Scientist: The target is the HMA2 domain-containing protein from Tepidibacter: MFDIVSFAAIHLKKFKVIHKLPGRLRIKVPNMNKVNKDVVSYEKYLTEAINILPGIKDVNYNYISGNILLTYDTKVTCEKQVLVWLDKIWEISIKNRKFIEENAANNMDYVADNIRYQLKKEADNI

The starting design is a 90-residue minibinder: SDEDLSEEEKEAKREEYLSRLQKLNDDLEEEKEANQGILEALDKIYDEIDAALNEAQALIDGNKFEALEKLTEATEAGYDTSVARIRAAN

The predicted pose of the binder on its target:
Amino acid sequence: MFDIVSFAAIHLKKFKVIHKLPGRLRIKVPNMNKVNKDVVSYEKYLTEAINILPGIKDVNYNYISGNILLTYDTKVTCEKQVLVWLDKIWEISIKNRKFIEENAANNMDYVADNIRYQLKKEADNI
Amino acid sequence: SDEDLSEEEKEAKREEYLSRLQKLNDDLEEEKEANQGILEALDKIYDEIDAALNEAQALIDGNKFEALEKLTEATEAGYDTSVARIRAAN
């Protein structure tokens, strides 16, 4: 089964901003439109990771176009911080790839708690 | 020549030309607002296409190809209308 770390590591590294407005960021994620439905179950973990950044409002996925629409409160964060945060999620996912691969099948809650803790600490520093 | 201008004539030219140059700031703000409106209109078109793609997939999954054709044609017509409005505003 395709897990959230593989999804983030492969797809967020090469994302492209295709359109933006204040508080709205539309991103094309390569190959997201080729992901099977089993991987959709991991969407919630990526959404949780993105939402750790203060100011994120909604994360909307379109698996047909391969696009993600992010909305955020411009009084709390900005486009640059959101993009830096996406890069940080990728970095943490890559750093922990082996840990996640070894533990996700049998203990996903443990994996999620550990990754959330690391992301929370990184968000305090952004 | 400039040597022949009265103080009143100099003041009138000063007021005219500075006013004309200052008006360019207002004109620039109007252009920025118009461009923001275009960006907002384009973003709305992205949203409409996303919605149509999701509905199209549901229609395909349901074997409803007549409805899929109608959805596609309506979405294309809406796109053409939206783009025509954007072009007319420019």

All structures and binding outcomes here are computed predictions, and none has been measured.

The first variant changes binder Lys32 to Asp and Ile38 to Gln. What happens?

Colleague: The pair is expected to help, and becomes the baseline. Lys32, in the first helix, has no lasting target contact, whereas Asp32 rests against target His19 and hydrogen-bonds to it. Loop position 38 makes no steady contact either way. The first helix also gains contacts with target Ile64, Ser65 and Asn67, while binder Gln57 leaves Ile64. The new bond may contribute, but neither mutation is isolated.

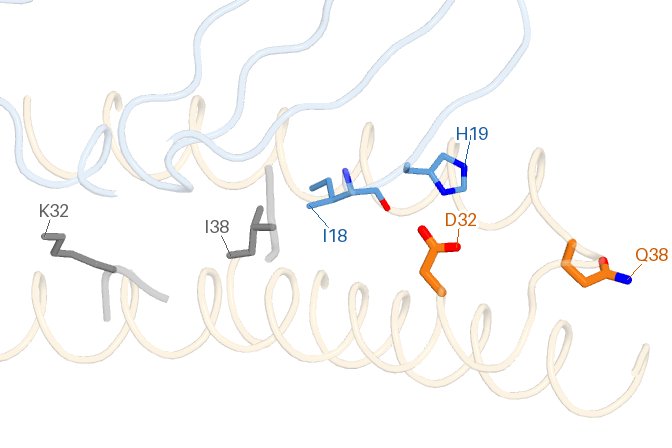
Lys32 to Asp and Ile38 to Gln near target Ile18 and His19, with the old binder overlaid on the new pose, old side chains gray, new ones orange and target residues blue. Here and below, any dashes link polar atoms that lie close in one sampled model; the text counts only contacts that most of the models share.

Scientist: What about Asp26 to Ala, in the binder's first helix?

Colleague: It scores far above the baseline and is carried forward. Neither side chain holds a target contact, so any explanation is indirect. Alanine favors helices more than aspartate does and may steady this one. Nearby, binder Gln22 moves from target Ser65 to Ile64, hydrogen-bonding to its backbone, while binder Leu18 loses touch with Ile64.

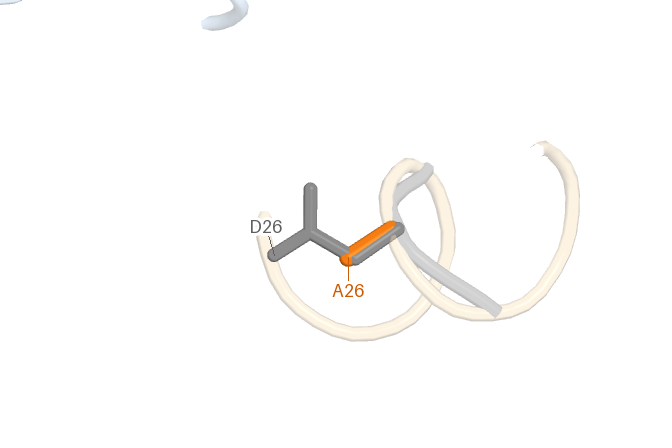
Asp26 to Ala, with no target residue close enough to draw.

Scientist: And Asn25 to Gln with Glu33 to Arg, on the same helix?

Colleague: Together they are expected to hurt badly, so the baseline stays. Asn25 only grazes target Lys28, Ser65 and Asn67, and the longer Gln settles against Ser65. Glu33 forms a salt bridge with target Lys16, which Arg cannot replace. Reversing that charge could be costly, though either mutation might be responsible.

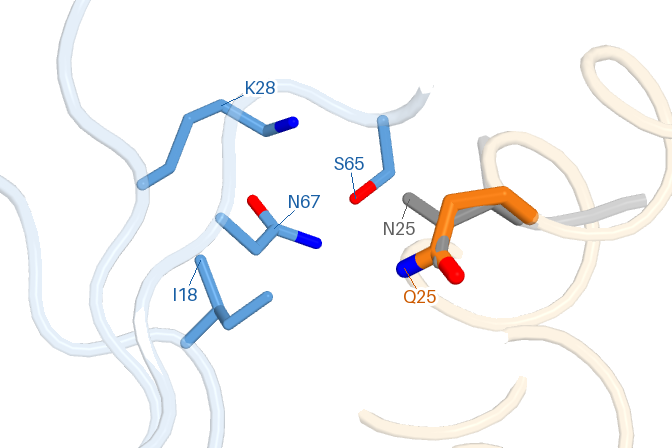
Asn25 to Gln, with target Ile18, Lys28, Ser65 and Asn67.

Scientist: How does binder Lys13 to Leu fare?

Colleague: That variant scores far below the baseline. Neither residue at this first-helix position steadily touches the target, and binder Gln57 even regains its contact with target Ile64. The contacts don't explain the drop.

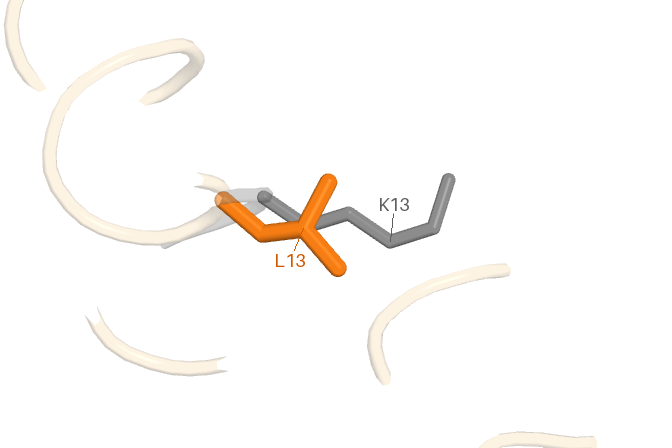
Lys13 to Leu, with no target residue near enough to show.

Scientist: In the binder's second helix, what does Leu53 to Ser do?

Colleague: It is expected to help, and joins the baseline. Both side chains touch Ile64 in a target loop. With the smaller serine, binder Leu18 and Leu21 also reach Ile64, and Asn25 meets target Ser65, so less bulk may let the first helix settle closer. Binder Glu33 loses its salt bridge to target Lys16, which suggests that bridge is dispensable.

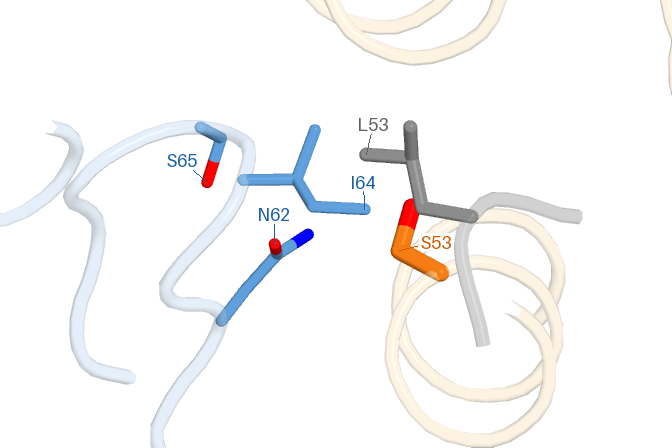
Leu53 to Ser, with target Asn62, Ile64 and Ser65.

Scientist: What follows from Asp47 to Pro in that helix?

Colleague: The variant lands far below the baseline. Asp47 forms salt bridges with target Arg24 and Arg26, while proline merely brushes Arg26. Binder Asp43 also loses its Arg26 bridge, though it gains a hydrogen bond to target His19, and binder Tyr46 leaves target Ile18. Proline removes the charge and tends to distort helices, so both effects probably count.

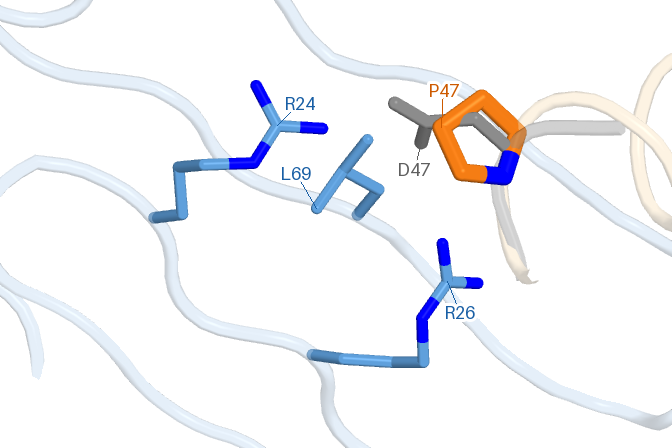
Asp47 to Pro, with target Arg24, Arg26 and Leu69.

Scientist: Suppose the binder takes Asn25 to Ser and Asp32 to Gln.

Colleague: That combination is expected to hurt a great deal. Position 25 stays against target Ser65 but switches its hydrogen bond from target Asn62 to Asn67. Gln32 keeps the His19 interactions and adds a bond to the backbone of target Ile18. Meanwhile, binder Glu29 loses its bond to Asn67, and binder Leu21 leaves Ile64. The first helix may sit less well, but the cost can't be assigned to one mutation.

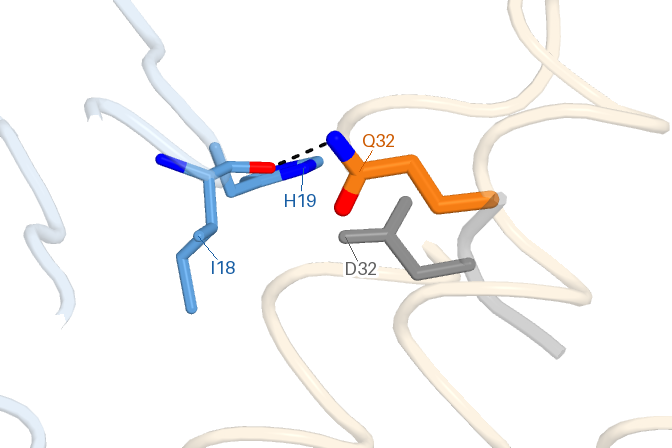
Asp32 to Gln, with target Ile18 and His19.

Scientist: Where does binder Asp50 to Gly come out?

Colleague: About level with the baseline, which stays. Asp50 has a salt bridge to target Arg26 and a hydrogen bond to Asn62, whereas glycine only skims Asn62. Binder Asp43 and Asp47 still pair with Arg26, and Asp43 gains a backbone hydrogen bond with it, which may cushion the loss.

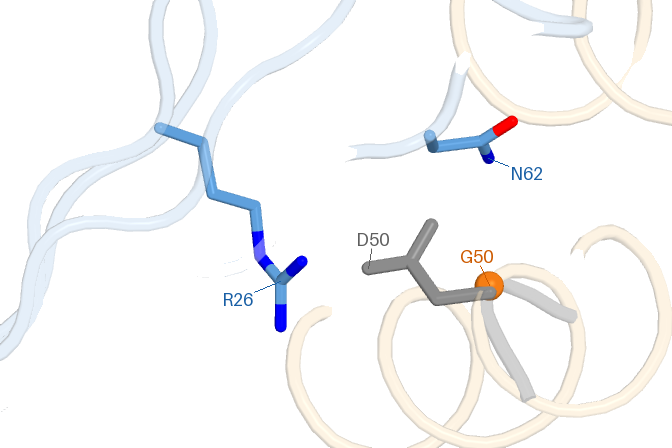
Asp50 to Gly, with target Arg26 and Asn62.

Scientist: And Leu18 to Tyr, in the binder's first helix?

Colleague: Predicted binding is essentially unchanged, and leucine stays. Both residues lie against target Ile64. The aromatic ring seems to offer the same nonpolar contact without finding another partner.

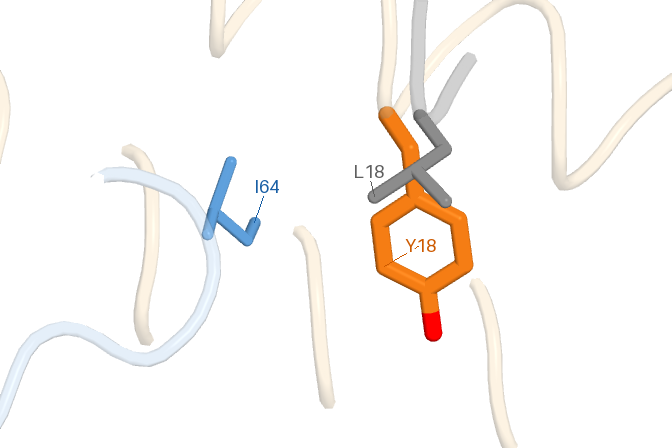
Leu18 to Tyr, with target Ile64.

Scientist: What is the result of Tyr46 to Ile, in the second helix?

Colleague: It scores far below the baseline. Tyr46 lies across target Ile18, His19 and Arg26, but with isoleucine the complex can't be modelled reliably, so there are no new contacts to trust. A shorter, branched side chain probably cannot cover that strand surface as a flat ring does.

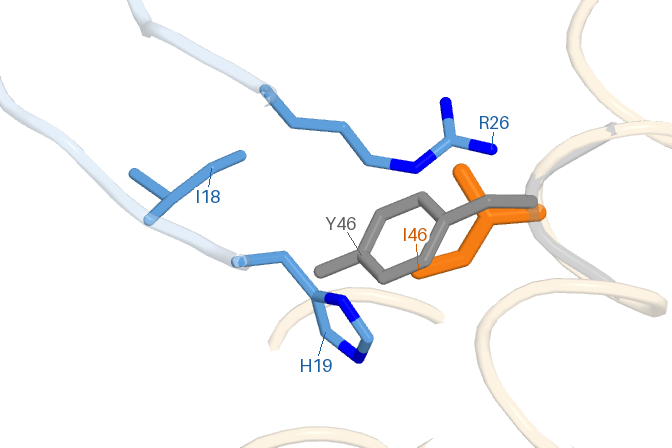
Tyr46 to Ile, with target Ile18, His19 and Arg26.

Scientist: How about Asp61 to Ile, farther along that helix?

Colleague: This is expected to hurt severely. Asp61 makes only glancing contact with target Lys37, yet with Ile the binder's placement becomes uncertain. Losing a negative charge near the lysine or exposing a greasy side chain might matter, but so faint a contact explains little.

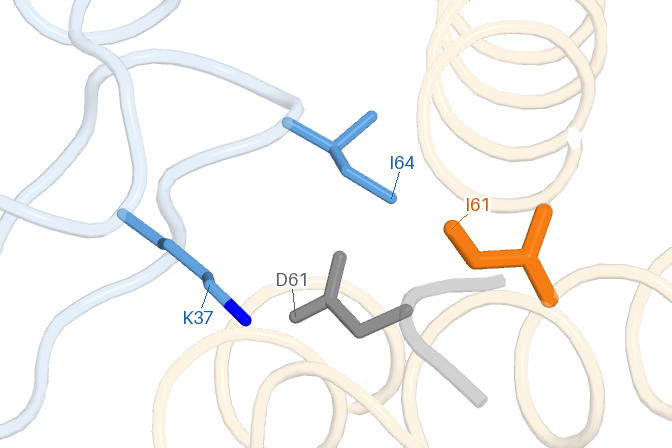
Asp61 to Ile, overlaid on the earlier design's pose, with target Lys37 and Ile64.

Scientist: What does binder Asp32 to Asn do by itself?

Colleague: It scores about the same, so Asp stays. Asn gives up the interactions with target His19 and bonds to the backbone of target Ile18 instead, while binder Glu29 loses its bond to Asn67. Apparently neither the negative charge nor this particular His19 bond is essential.

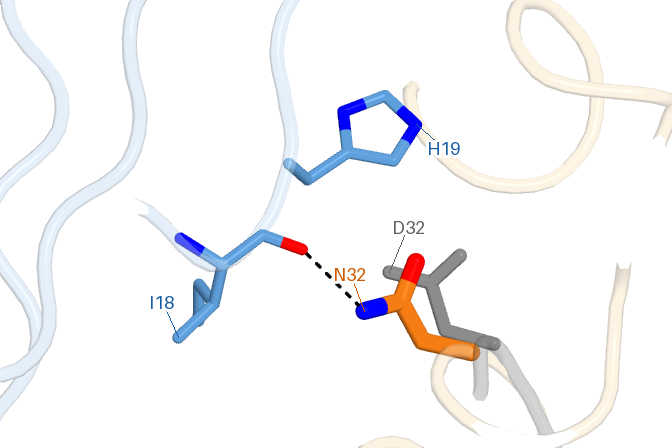
Asp32 to Asn, with target Ile18 and His19.

Scientist: And the binder's Leu21 to Phe with Tyr46 to Phe?

Colleague: The pair makes no real difference to the prediction and isn't kept. Phe21 touches target Ile64 as leucine does, and Phe46 retains tyrosine's contacts with target Ile18, His19 and Arg26. Set beside the isoleucine result, this suggests that the ring at position 46 matters more than the hydroxyl, although the paired mutations could offset each other.

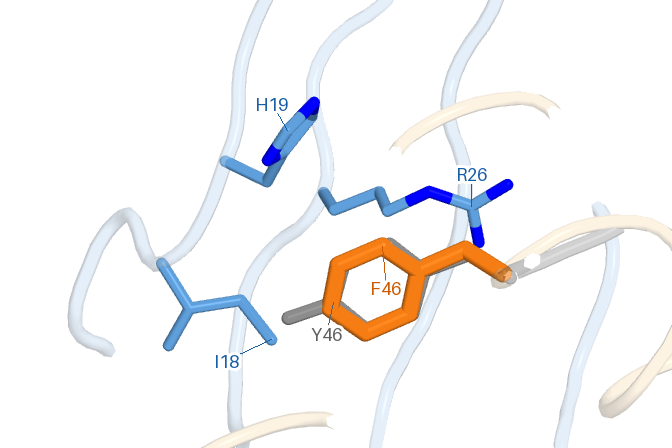
Tyr46 to Phe, with target Ile18, His19 and Arg26.

Scientist: What happens with Asp43 to Trp, in the binder's second helix?

Colleague: It falls far below the baseline. Asp43 touches target His19 and Leu21 and forms salt bridges with Arg24 and Arg26. Tryptophan spreads over those residues plus Lys20 and Leu69, and hydrogen-bonds to His19, but it cannot pair charges. Binder Leu39 also loses its backbone bond to His19, and Glu40 leaves target Leu21. Wider contact evidently doesn't repay the lost charge and likely crowding.

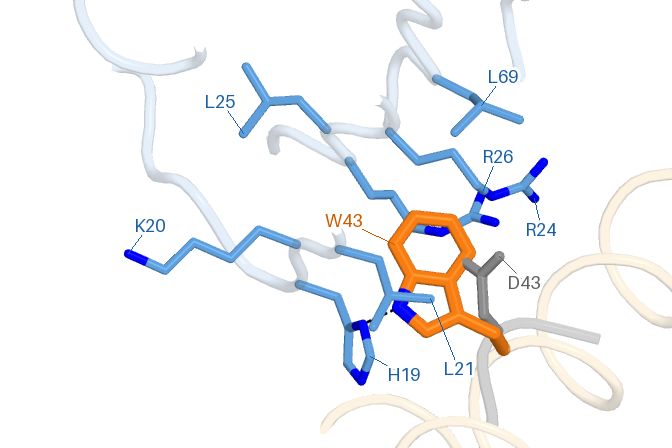
Asp43 to Trp, with target His19, Lys20, Leu21, Arg24, Leu25, Arg26 and Leu69.

Scientist: What about binder Asn54 to Leu?

Colleague: The outcome is expected to be much the same, and Asn stays. It sits at the fringe of target Tyr61 and Asn62, and leucine makes no lasting contact, so little seems to be gained or lost.

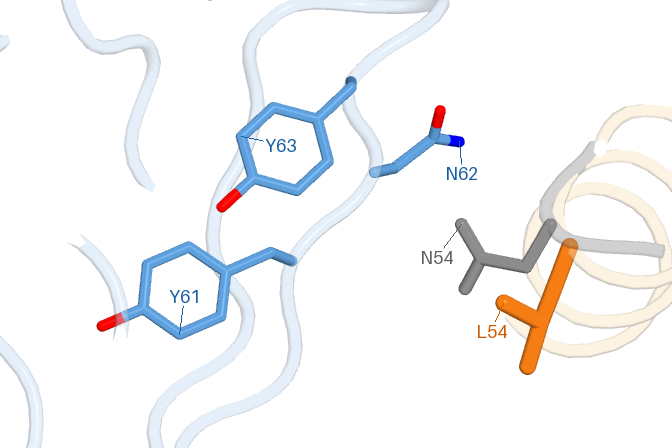
Asn54 to Leu, with target Tyr61, Asn62 and Tyr63.

Scientist: And Leu42 to Lys, also in the second helix?

Colleague: It scores on a par with the baseline and isn't adopted. Both residues lean on target His19, with lysine's long carbon chain plausibly standing in for leucine. Binder Leu21 loses contact with target Ile64 at no evident cost.

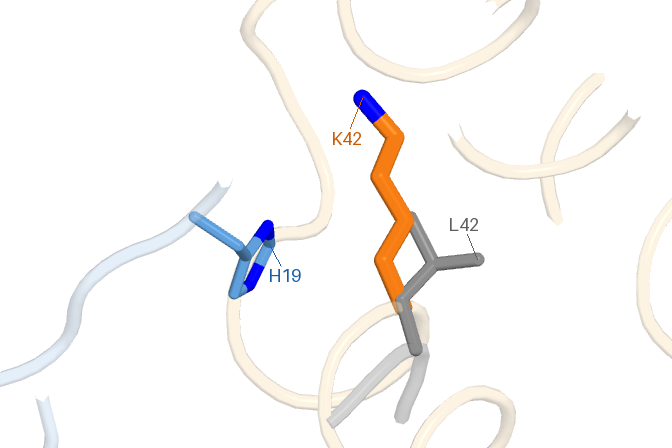
Leu42 to Lys, with target His19.

Scientist: Which design is best overall?

Colleague: The one carrying Asp26 to Ala, Lys32 to Asp, Ile38 to Gln and Leu53 to Ser. It scores far above the starting design and has a confidently predicted interface: SDEDLSEEEKEAKREEYLSRLQKLNADLEEEDEANQGQLEALDKIYDEIDAASNEAQALIDGNKFEALEKLTEATEAGYDTSVARIRAAN

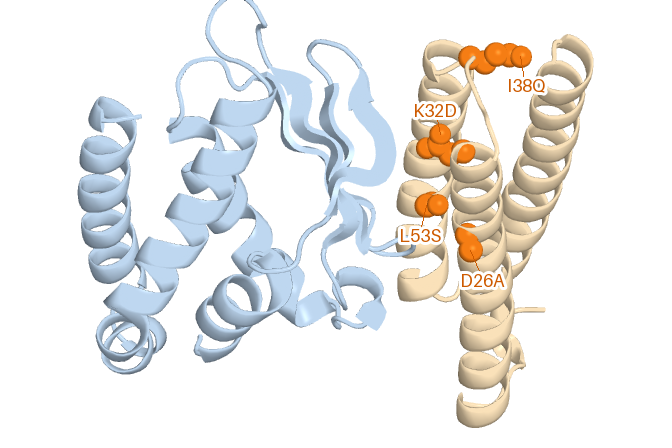
The final complex, with the target pale blue, the binder pale orange and side chains that differ from the start as orange spheres.

Scientist: So what does this target want from a binder?

Colleague: The predictions favor small acidic residues at binder positions 43 and 47, facing target Arg24 and Arg26, and an aromatic ring at 46, across target Ile18, His19 and Arg26. Binder Leu39, Leu42 and Asp32 also surround His19, with Lys tolerated at 42 and Asn at 32. The acid at 50 appears optional.

Around target Ile64, they favor a small residue such as Ser at binder position 53, alongside Gln22 and leucine or aromatic side chains at 18 and 21. Alanine is preferred to aspartate at 26, perhaps for helix stability. Asn25 is prudent to keep, though its replacements appear only in pairs.

They disfavor proline at 47, tryptophan's bulk at 43 and isoleucine at 46. They also argue against swapping binder Lys13 for Leu or Asp61 for Ile, even though those positions make little or no contact with the target.